The target is a DUF6973 domain-containing protein from Bacteroides fragilis.

Target sequence: MQHPQVIKKFHDNARKASEAAKKFPGQHNGEGDAVRHVYWSALNTLSENANLAKEFGDAHEQNPGQDIAEKNMDLFNNSIGYQLGDLAKQNKWSEERLFKEIIKYKNDKKLQTKLHP

Starting minibinder sequence: DLFNEGVLDSPDSDGYSFGDVEVLTYAYVVMYKRELKKNGGKLSKEKKKSLRKKLKKLKKFLKEFKKQKPSKSELKSINYLMKQIDKVLKEIS

Here is the predicted structure of the unmutated complex.
């Protein structure tokens, strides 16, 4: 069985994260935005490793179309994703189990879901 | 091979959104830098050819998005991504 290349895998993960986040309000700097960033970062970590996932996440957050508050929110949530992806890898969680943990973090107010918390 | 996957060569790529192109642009740039680091600052002729083809396709998408009257914020993002692509294209020329 051939494994997907990193580029294809991370692109597929971005689409998974976007789709999963659609059910939440705040697709721009709100709950949905936070869930999307955490899940993408976590899936990339689970699929490869946290260091590579962070390289992609950091590059993505250099988008000059966002201001510094938006970037800082995304960087904070991305870092949670790397941690949860590592946890999922250690415990051999499915992507579904990982997503449930992300939602638990959201419900426990551990994600940044507003620009000025 | 990192630069020979079919993600940009499939029929599905005709429907890529700006978000798809953005993620893929960063992905190719990041993986290019890692490949250089792995190979002591060198990329094989075959990998340069493949990467050049992929980056030119991504730039074509960005030019098309630029024609669709993007917002000021979107235009900044498009121009930044095109600059990242051009930098790599110059480095592998």
């Amino acid at each position: 069985m051939q494994h997907p290349q990193v580029i294809k895998k991370f692109h597929d993960n971005a689409r998974k994260a976007s789709e999963a986040a659609k059910k939440f309000p705040g697709q721009h700097n709100g709950e949905g935005d936070a869930v999307r960033h955490v899940y993408w970062s976590a899936l990339n970590t689970l699929s490869e490793n946290a260091n590579l996932a962070k390289e992609f996440g950091d590059a993505h957050e250099q988008n000059p179309g966002q201001d510094i508050a938006e970037k800082n929110m995304d960087l904070f949530n991305n870092s949670i994703g790397y941690q949860l992806g590592d946890l999922a890898k250690q415990n051999k969680w499915s992507e579904e189990r990982l997503f449930k943990e992300i939602i638990k973090y959201k419900n426990d107010k551990k994600l940044q879901t507003k620009l000025h918390p | 091979d990192l630069f020979n996957e079919g993600v940009l060569d499939s029929p599905d790529s005709d429907g890529y959104s700006f978000g798809d192109v953005e993620v893929l642009t960063y992905a190719y740039v990041v993986m290019y830098k890692r490949e250089l680091k792995k190979n002591g600052g060198k990329l094989s002729k075959e990998k340069k050819k493949s990467l050049r083809k992929k980056l030119k396709k991504l730039k074509k998408f960005l030019k098309e998005f630029k024609k669709q009257k993007p917002s000021k914020s979107e235009l900044k993002s498009i121009n930044y991504l095109m600059k990242q692509i051009d930098k790599v294209l110059k480095e592998i020329s």

Every structure and binding effect described here comes from computation, not measurement.

How would Leu24Gln change the binder's interaction with the target? It is predicted to weaken it greatly, so the starting design remains the parent. Leu24, on the binder's second helix, rests against the target's His11. Glutamine keeps that contact and even adds a hydrogen bond, so the contacts alone don't explain the loss. One possibility is that stripping water from a polar amide costs more here than the new bond repays.

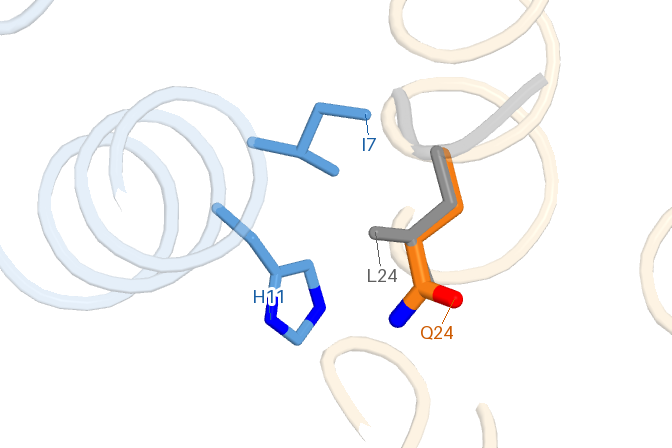
Leu24Gln beside the target's Ile7 and His11, with the old side chain in gray, the new one in orange and target residues in blue. Throughout, dashed lines are the polar contacts of just the one model drawn; the text goes by what most predictions agree on, which may be fewer bonds.

Does Leu2Pro damage binding? It doesn't: predicted binding improves, and this mutant becomes the parent. Position 2 lies in the binder's opening loop, where either residue only grazes the target's Ile7. Further along, though, the binder's Val7 gains a contact with target His11. Proline restricts the backbone, so it may help settle the loop against the target.

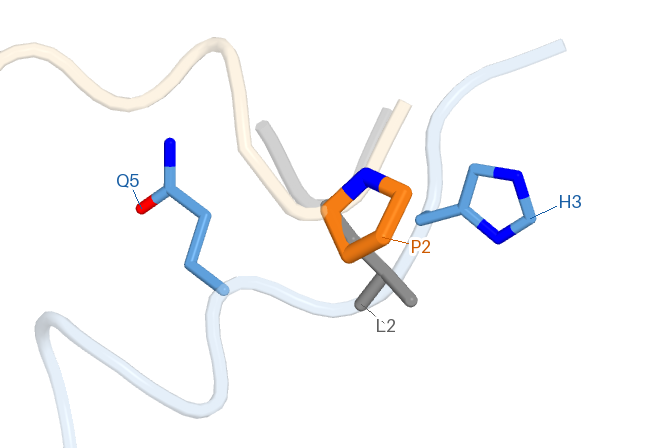
Leu2Pro, shown with the target's His3 and Gln5.

Does Tyr80Gln reduce binding? No, modelled binding holds, and the parent keeps its tyrosine. Both side chains reach from the binder's fourth helix to Pro64 in a target loop, although the mutant loses a contact between binder Ser73 and target Gly65. An aromatic ring seems optional for covering this proline.

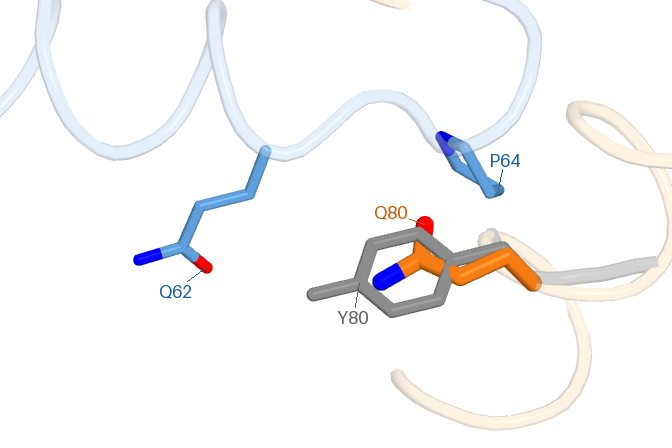
Tyr80Gln near the target's Gln62 and Pro64.

Is Val30Phe likely to make the binder stickier? Yes, it is predicted to be stickier, and the substitution is carried forward. On the second helix, Val30 meets the target's Glu55 and Phe56, while phenylalanine also reaches Leu52. The larger ring probably covers this partly hydrophobic patch more fully.

Neighboring contacts shift too. Binder Val23 gains target Trp40, binder Tyr26 gains target Phe56, and binder Glu22 moves its hydrogen bond from target Asn63 to His60. Meanwhile, the binder's Met31 and Arg34 no longer lean on the target's Phe56 and Glu55, respectively.

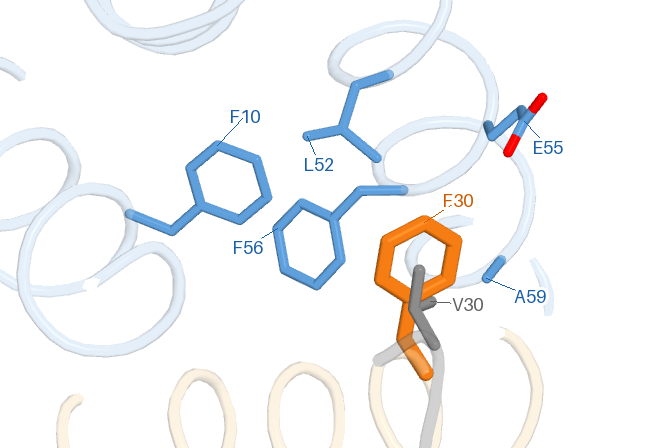
Val30Phe among the target's Phe10, Leu52, Glu55, Phe56 and Ala59.

Does Tyr28Phe give a better binder, a worse one or an equivalent? The prediction is an equivalent, so the parent stands. Either ring on the second helix lies against the target's Ile7, suggesting that the hydroxyl adds little. Elsewhere, the backbone of binder Gly15 gains a hydrogen bond to target Arg15, and binder Glu22 sits less snugly against target His60.

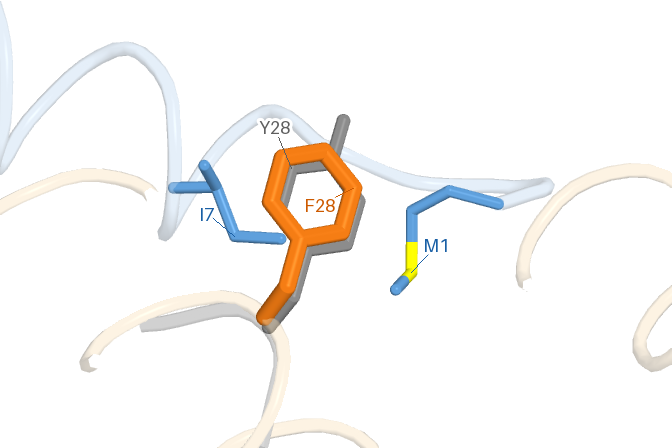
Tyr28Phe with the target's Met1 and Ile7.

Consider Tyr26Arg. Does it raise, lower or preserve binding? It preserves computed binding and is not kept. Tyr26, on the second helix, covers the target's Phe56, Ala59 and His60. Arginine still lies against His60 and forms hydrogen bonds to target Asn63 and the backbone of His60 and Gln62. Binder Lys76 also gains target Pro64, but the binder's Glu22 and Ser77 lose their respective links to target His60 and Asn63. The gains and losses may simply cancel.

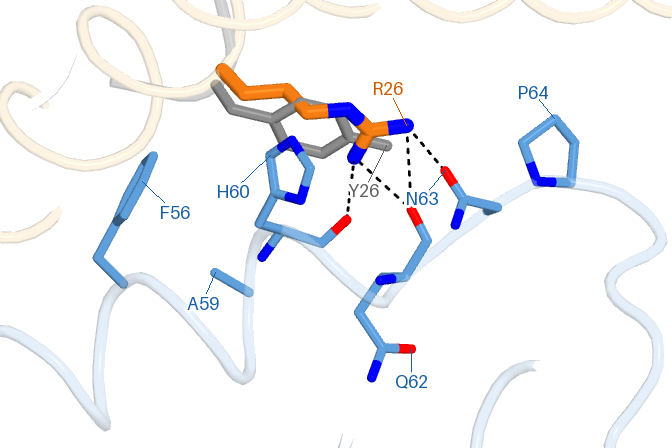
Tyr26Arg alongside the target's Phe56, Ala59, His60, Gln62, Asn63 and Pro64.

How would Glu22Arg change the interaction? The model suggests it wouldn't, and the parent keeps Glu22. Despite the reversed charge, this second-helix position still hydrogen-bonds to the target's His60. Its close packing there disappears, as does the bond from binder Ser77 to target Asn63. The sign of the charge appears to matter little.

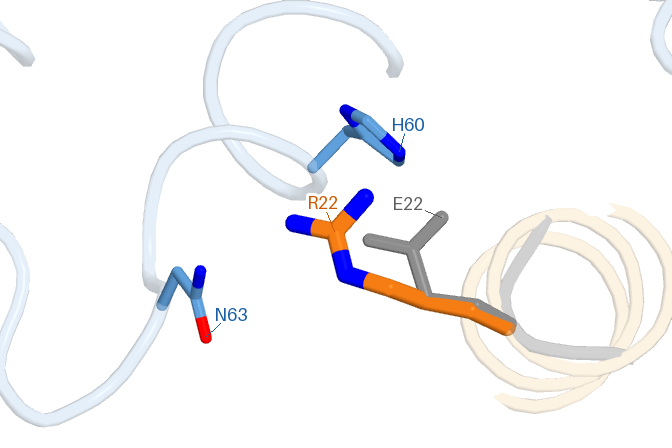
Glu22Arg near the target's His60 and Asn63.

Does Asp20Leu damage binding? It does: predicted binding suffers badly, and the mutant is dropped. Asp20, on the second helix, nestles against the target's His11, hydrogen-bonds to it and forms a salt bridge with target Arg15. Leucine can supply neither polar interaction, which plausibly explains the loss. The mutant cannot be placed reliably on the target, so its own contacts are unknown.

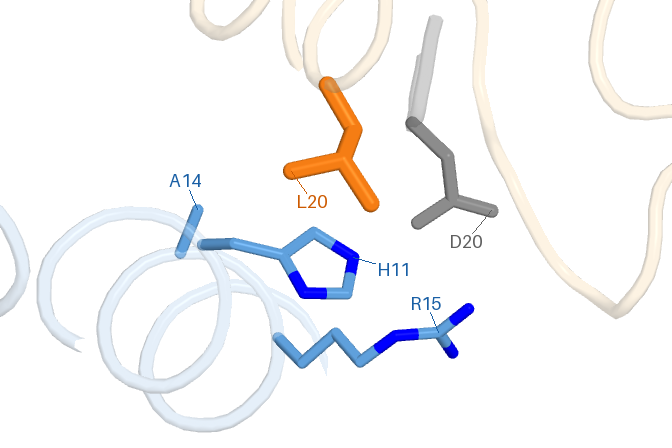
Asp20Leu with the target's His11, Ala14 and Arg15.

Does Glu5Thr + Asp12Glu + Tyr26Thr reduce binding? No, it increases predicted binding, and all three substitutions enter the parent. In the opening loop, Thr5 stays against the target's Gln5 and Ile7 but gives up glutamate's hydrogen bonds to the backbone of Ile7 and Lys8. On the first helix, Asp12 has no lasting target contact, whereas the longer Glu12 forms a salt bridge with target Arg15. Thr26 keeps the target's Phe56 and His60 while letting go of Ala59.

Binder Val23 also gains target His11, and binder Tyr80 gains target Asn63. The new salt bridge is an appealing explanation, but the substitutions arrive together and none can take the credit alone.

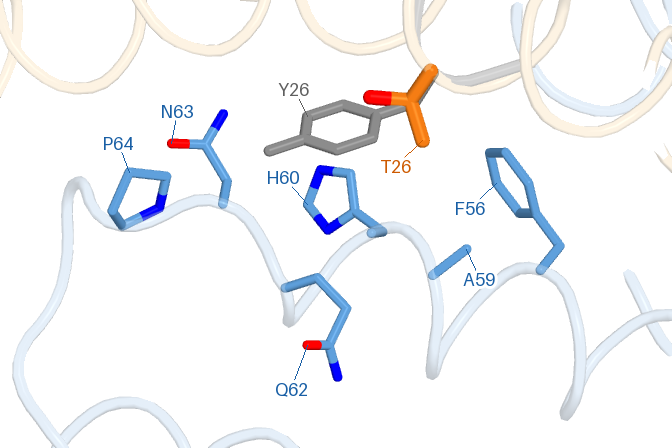
Tyr26Thr alongside the target's Phe56, Ala59, His60, Gln62, Asn63 and Pro64.

Is Ser73Thr likely to make the binder stickier? No, binding is expected to stay about the same, so serine remains. On the fourth helix, Ser73 hydrogen-bonds to the backbone of the target's Gly65, while threonine simply rests against that residue. Either way of meeting the loop seems adequate.

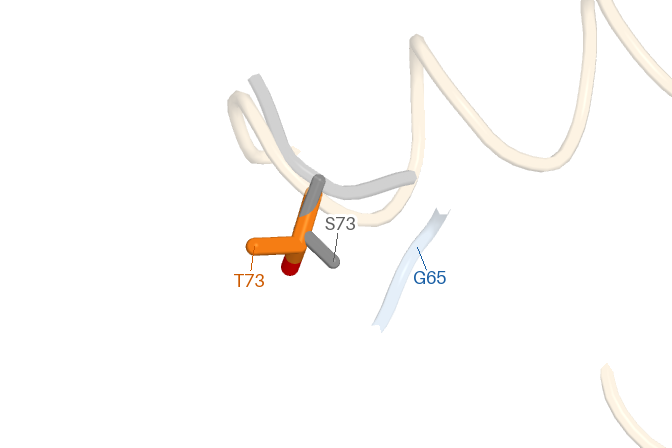
Ser73Thr next to the target's Gly65.

Is the Glu46Ser mutant better, worse or equivalent? It is modelled as equivalent and is not adopted. Position 46 is on the binder's third helix, and neither side chain makes lasting contact with the target, which probably explains why removing the charge matters so little.

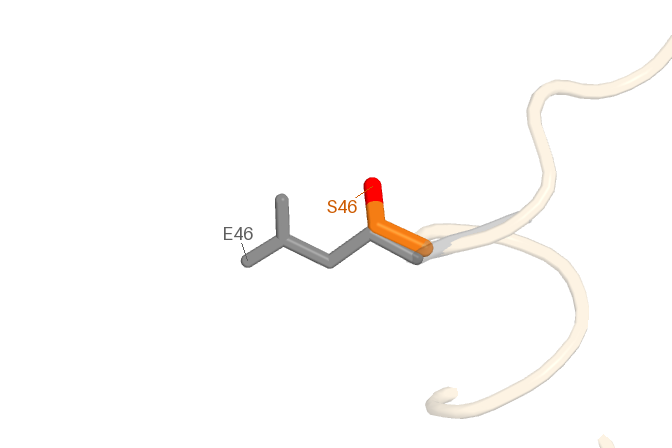
Glu46Ser, with no target residue close enough to be drawn.

Consider Glu22Asp. Does it raise, lower or preserve binding? It is predicted to preserve it, leaving the parent unchanged. The shorter aspartate loses the snug fit against target His60 but keeps the hydrogen bond. Glutamate, arginine and aspartate all make that bond and fare alike, suggesting that this position accepts polar partners of quite different lengths.

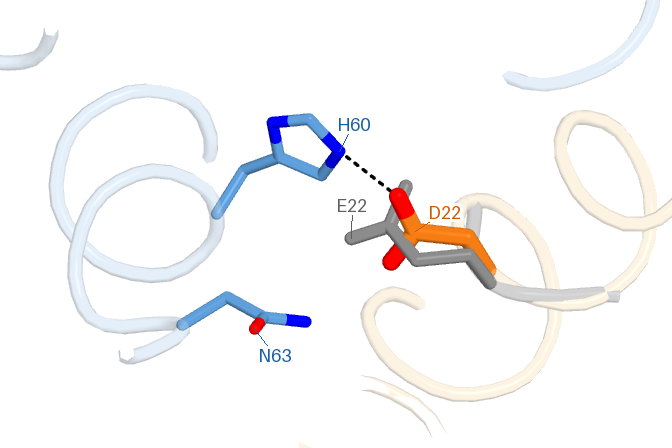
Glu22Asp near the target's His60 and Asn63.

How would Arg34Tyr change the interaction? It likely wouldn't, according to the prediction, so Arg34 stays. Both residues reach from the second helix to the target's Leu52. Tyrosine also touches target His3 and hydrogen-bonds to it. That histidine is near the start of the target chain, where mobility might make an extra contact worth little.

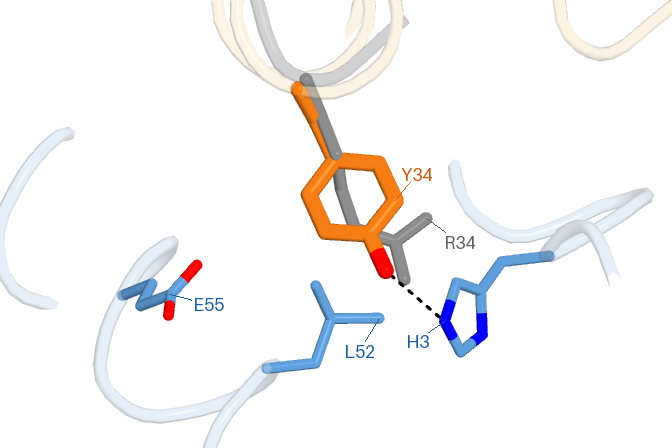
Arg34Tyr with the target's His3, Leu52 and Glu55.

Does Glu64Lys damage binding? It doesn't: computed binding is stable, and the parent stands. Neither residue at this third-helix position engages the target consistently, so the charge reversal presumably goes unfelt at the interface.

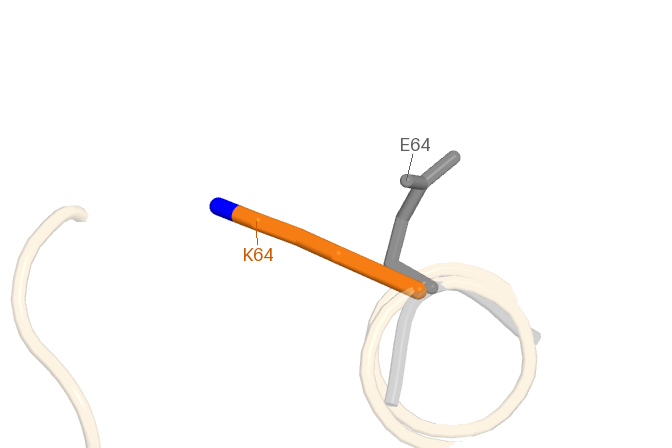
Glu64Lys on the binder, with no target residue near enough to show.

Does Met31Gln reduce binding? No, predicted binding holds, though the substitution is not kept. Met31, on the second helix, touches the target's Val6 and Ile7, while glutamine retains only Ile7. The Val6 contact appears dispensable, and this spot tolerates an amide much better than binder position 24 does.

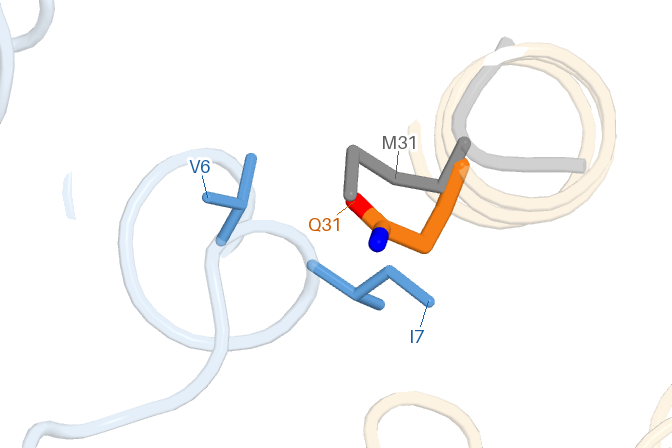
Met31Gln beside the target's Val6 and Ile7.

Is Thr5Phe + Tyr28Val + Tyr80Asn likely to make the binder stickier? No, it is predicted to be far less sticky, and the parent is retained. Phe5 keeps the target's Ile7 but trades Gln5 for Pro4. Val28 loses the tyrosine's hold on target Ile7, and Asn80 keeps target Pro64 but not Asn63.

The disruption spreads: binder Glu12 loses its salt bridge to target Arg15, binder Glu22 its hydrogen bond to target His60, and binder Val23 its contact with target Ala14. Removing the ring at position 28 may contribute, but the blame cannot be assigned to any one substitution.

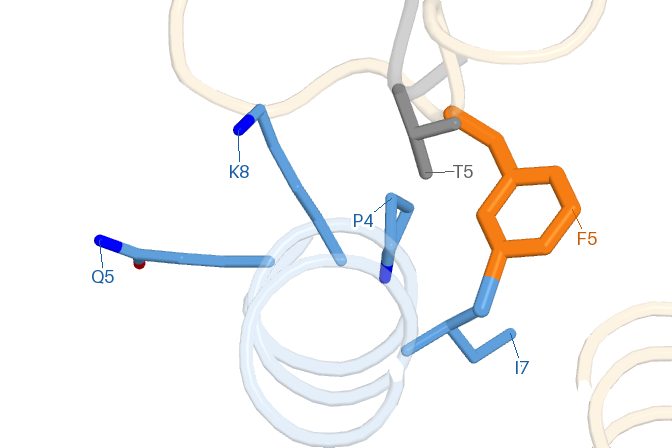
Thr5Phe among the target's Pro4, Gln5, Ile7 and Lys8.

The best design overall carries Leu2Pro + Glu5Thr + Asp12Glu + Tyr26Thr + Val30Phe. It is predicted to bind far better than the starting design, and its interface is modelled with confidence.

Its sequence is: DPFNTGVLDSPESDGYSFGDVEVLTTAYVFMYKRELKKNGGKLSKEKKKSLRKKLKKLKKFLKEFKKQKPSKSELKSINYLMKQIDKVLKEIS

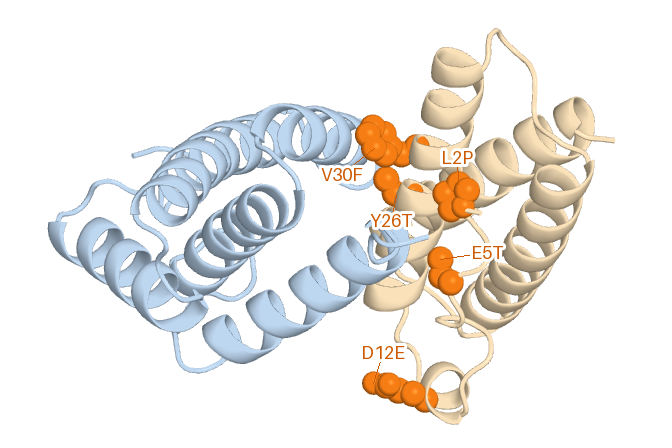
The whole final complex, with the target in pale blue, the binder in pale orange and side chains that differ from the start as orange spheres.

So what does this target want from a binder? The predictions favor a helix laid across the target's helical surface, with particular care around target His11 and Arg15. There the binder does best with aspartate at 20, which bonds to both, and nonpolar leucine at 24. In the best design, binder Glu12 adds a second salt bridge to Arg15, and binder Val23 fits against the target's His11, Ala14 and Trp40.

Further along the helix, the predictions favor a large hydrophobic ring at binder position 30 to cover the target's Leu52, Glu55 and Phe56. The binder's small Ala27 meets target Ile7 and Phe56, and either tyrosine or phenylalanine at 28 reaches Ile7. Proline is favored at position 2 of the binder's opening loop.

Other binder positions allow more freedom. Position 22 accepts hydrogen-bonding side chains of either charge, and 26, 31, 34, 73 and 80 each tolerate an alternative. The changes to avoid are a hydrophobic replacement for Asp20, a polar amide in place of Leu24, and the combination Thr5Phe + Tyr28Val + Tyr80Asn.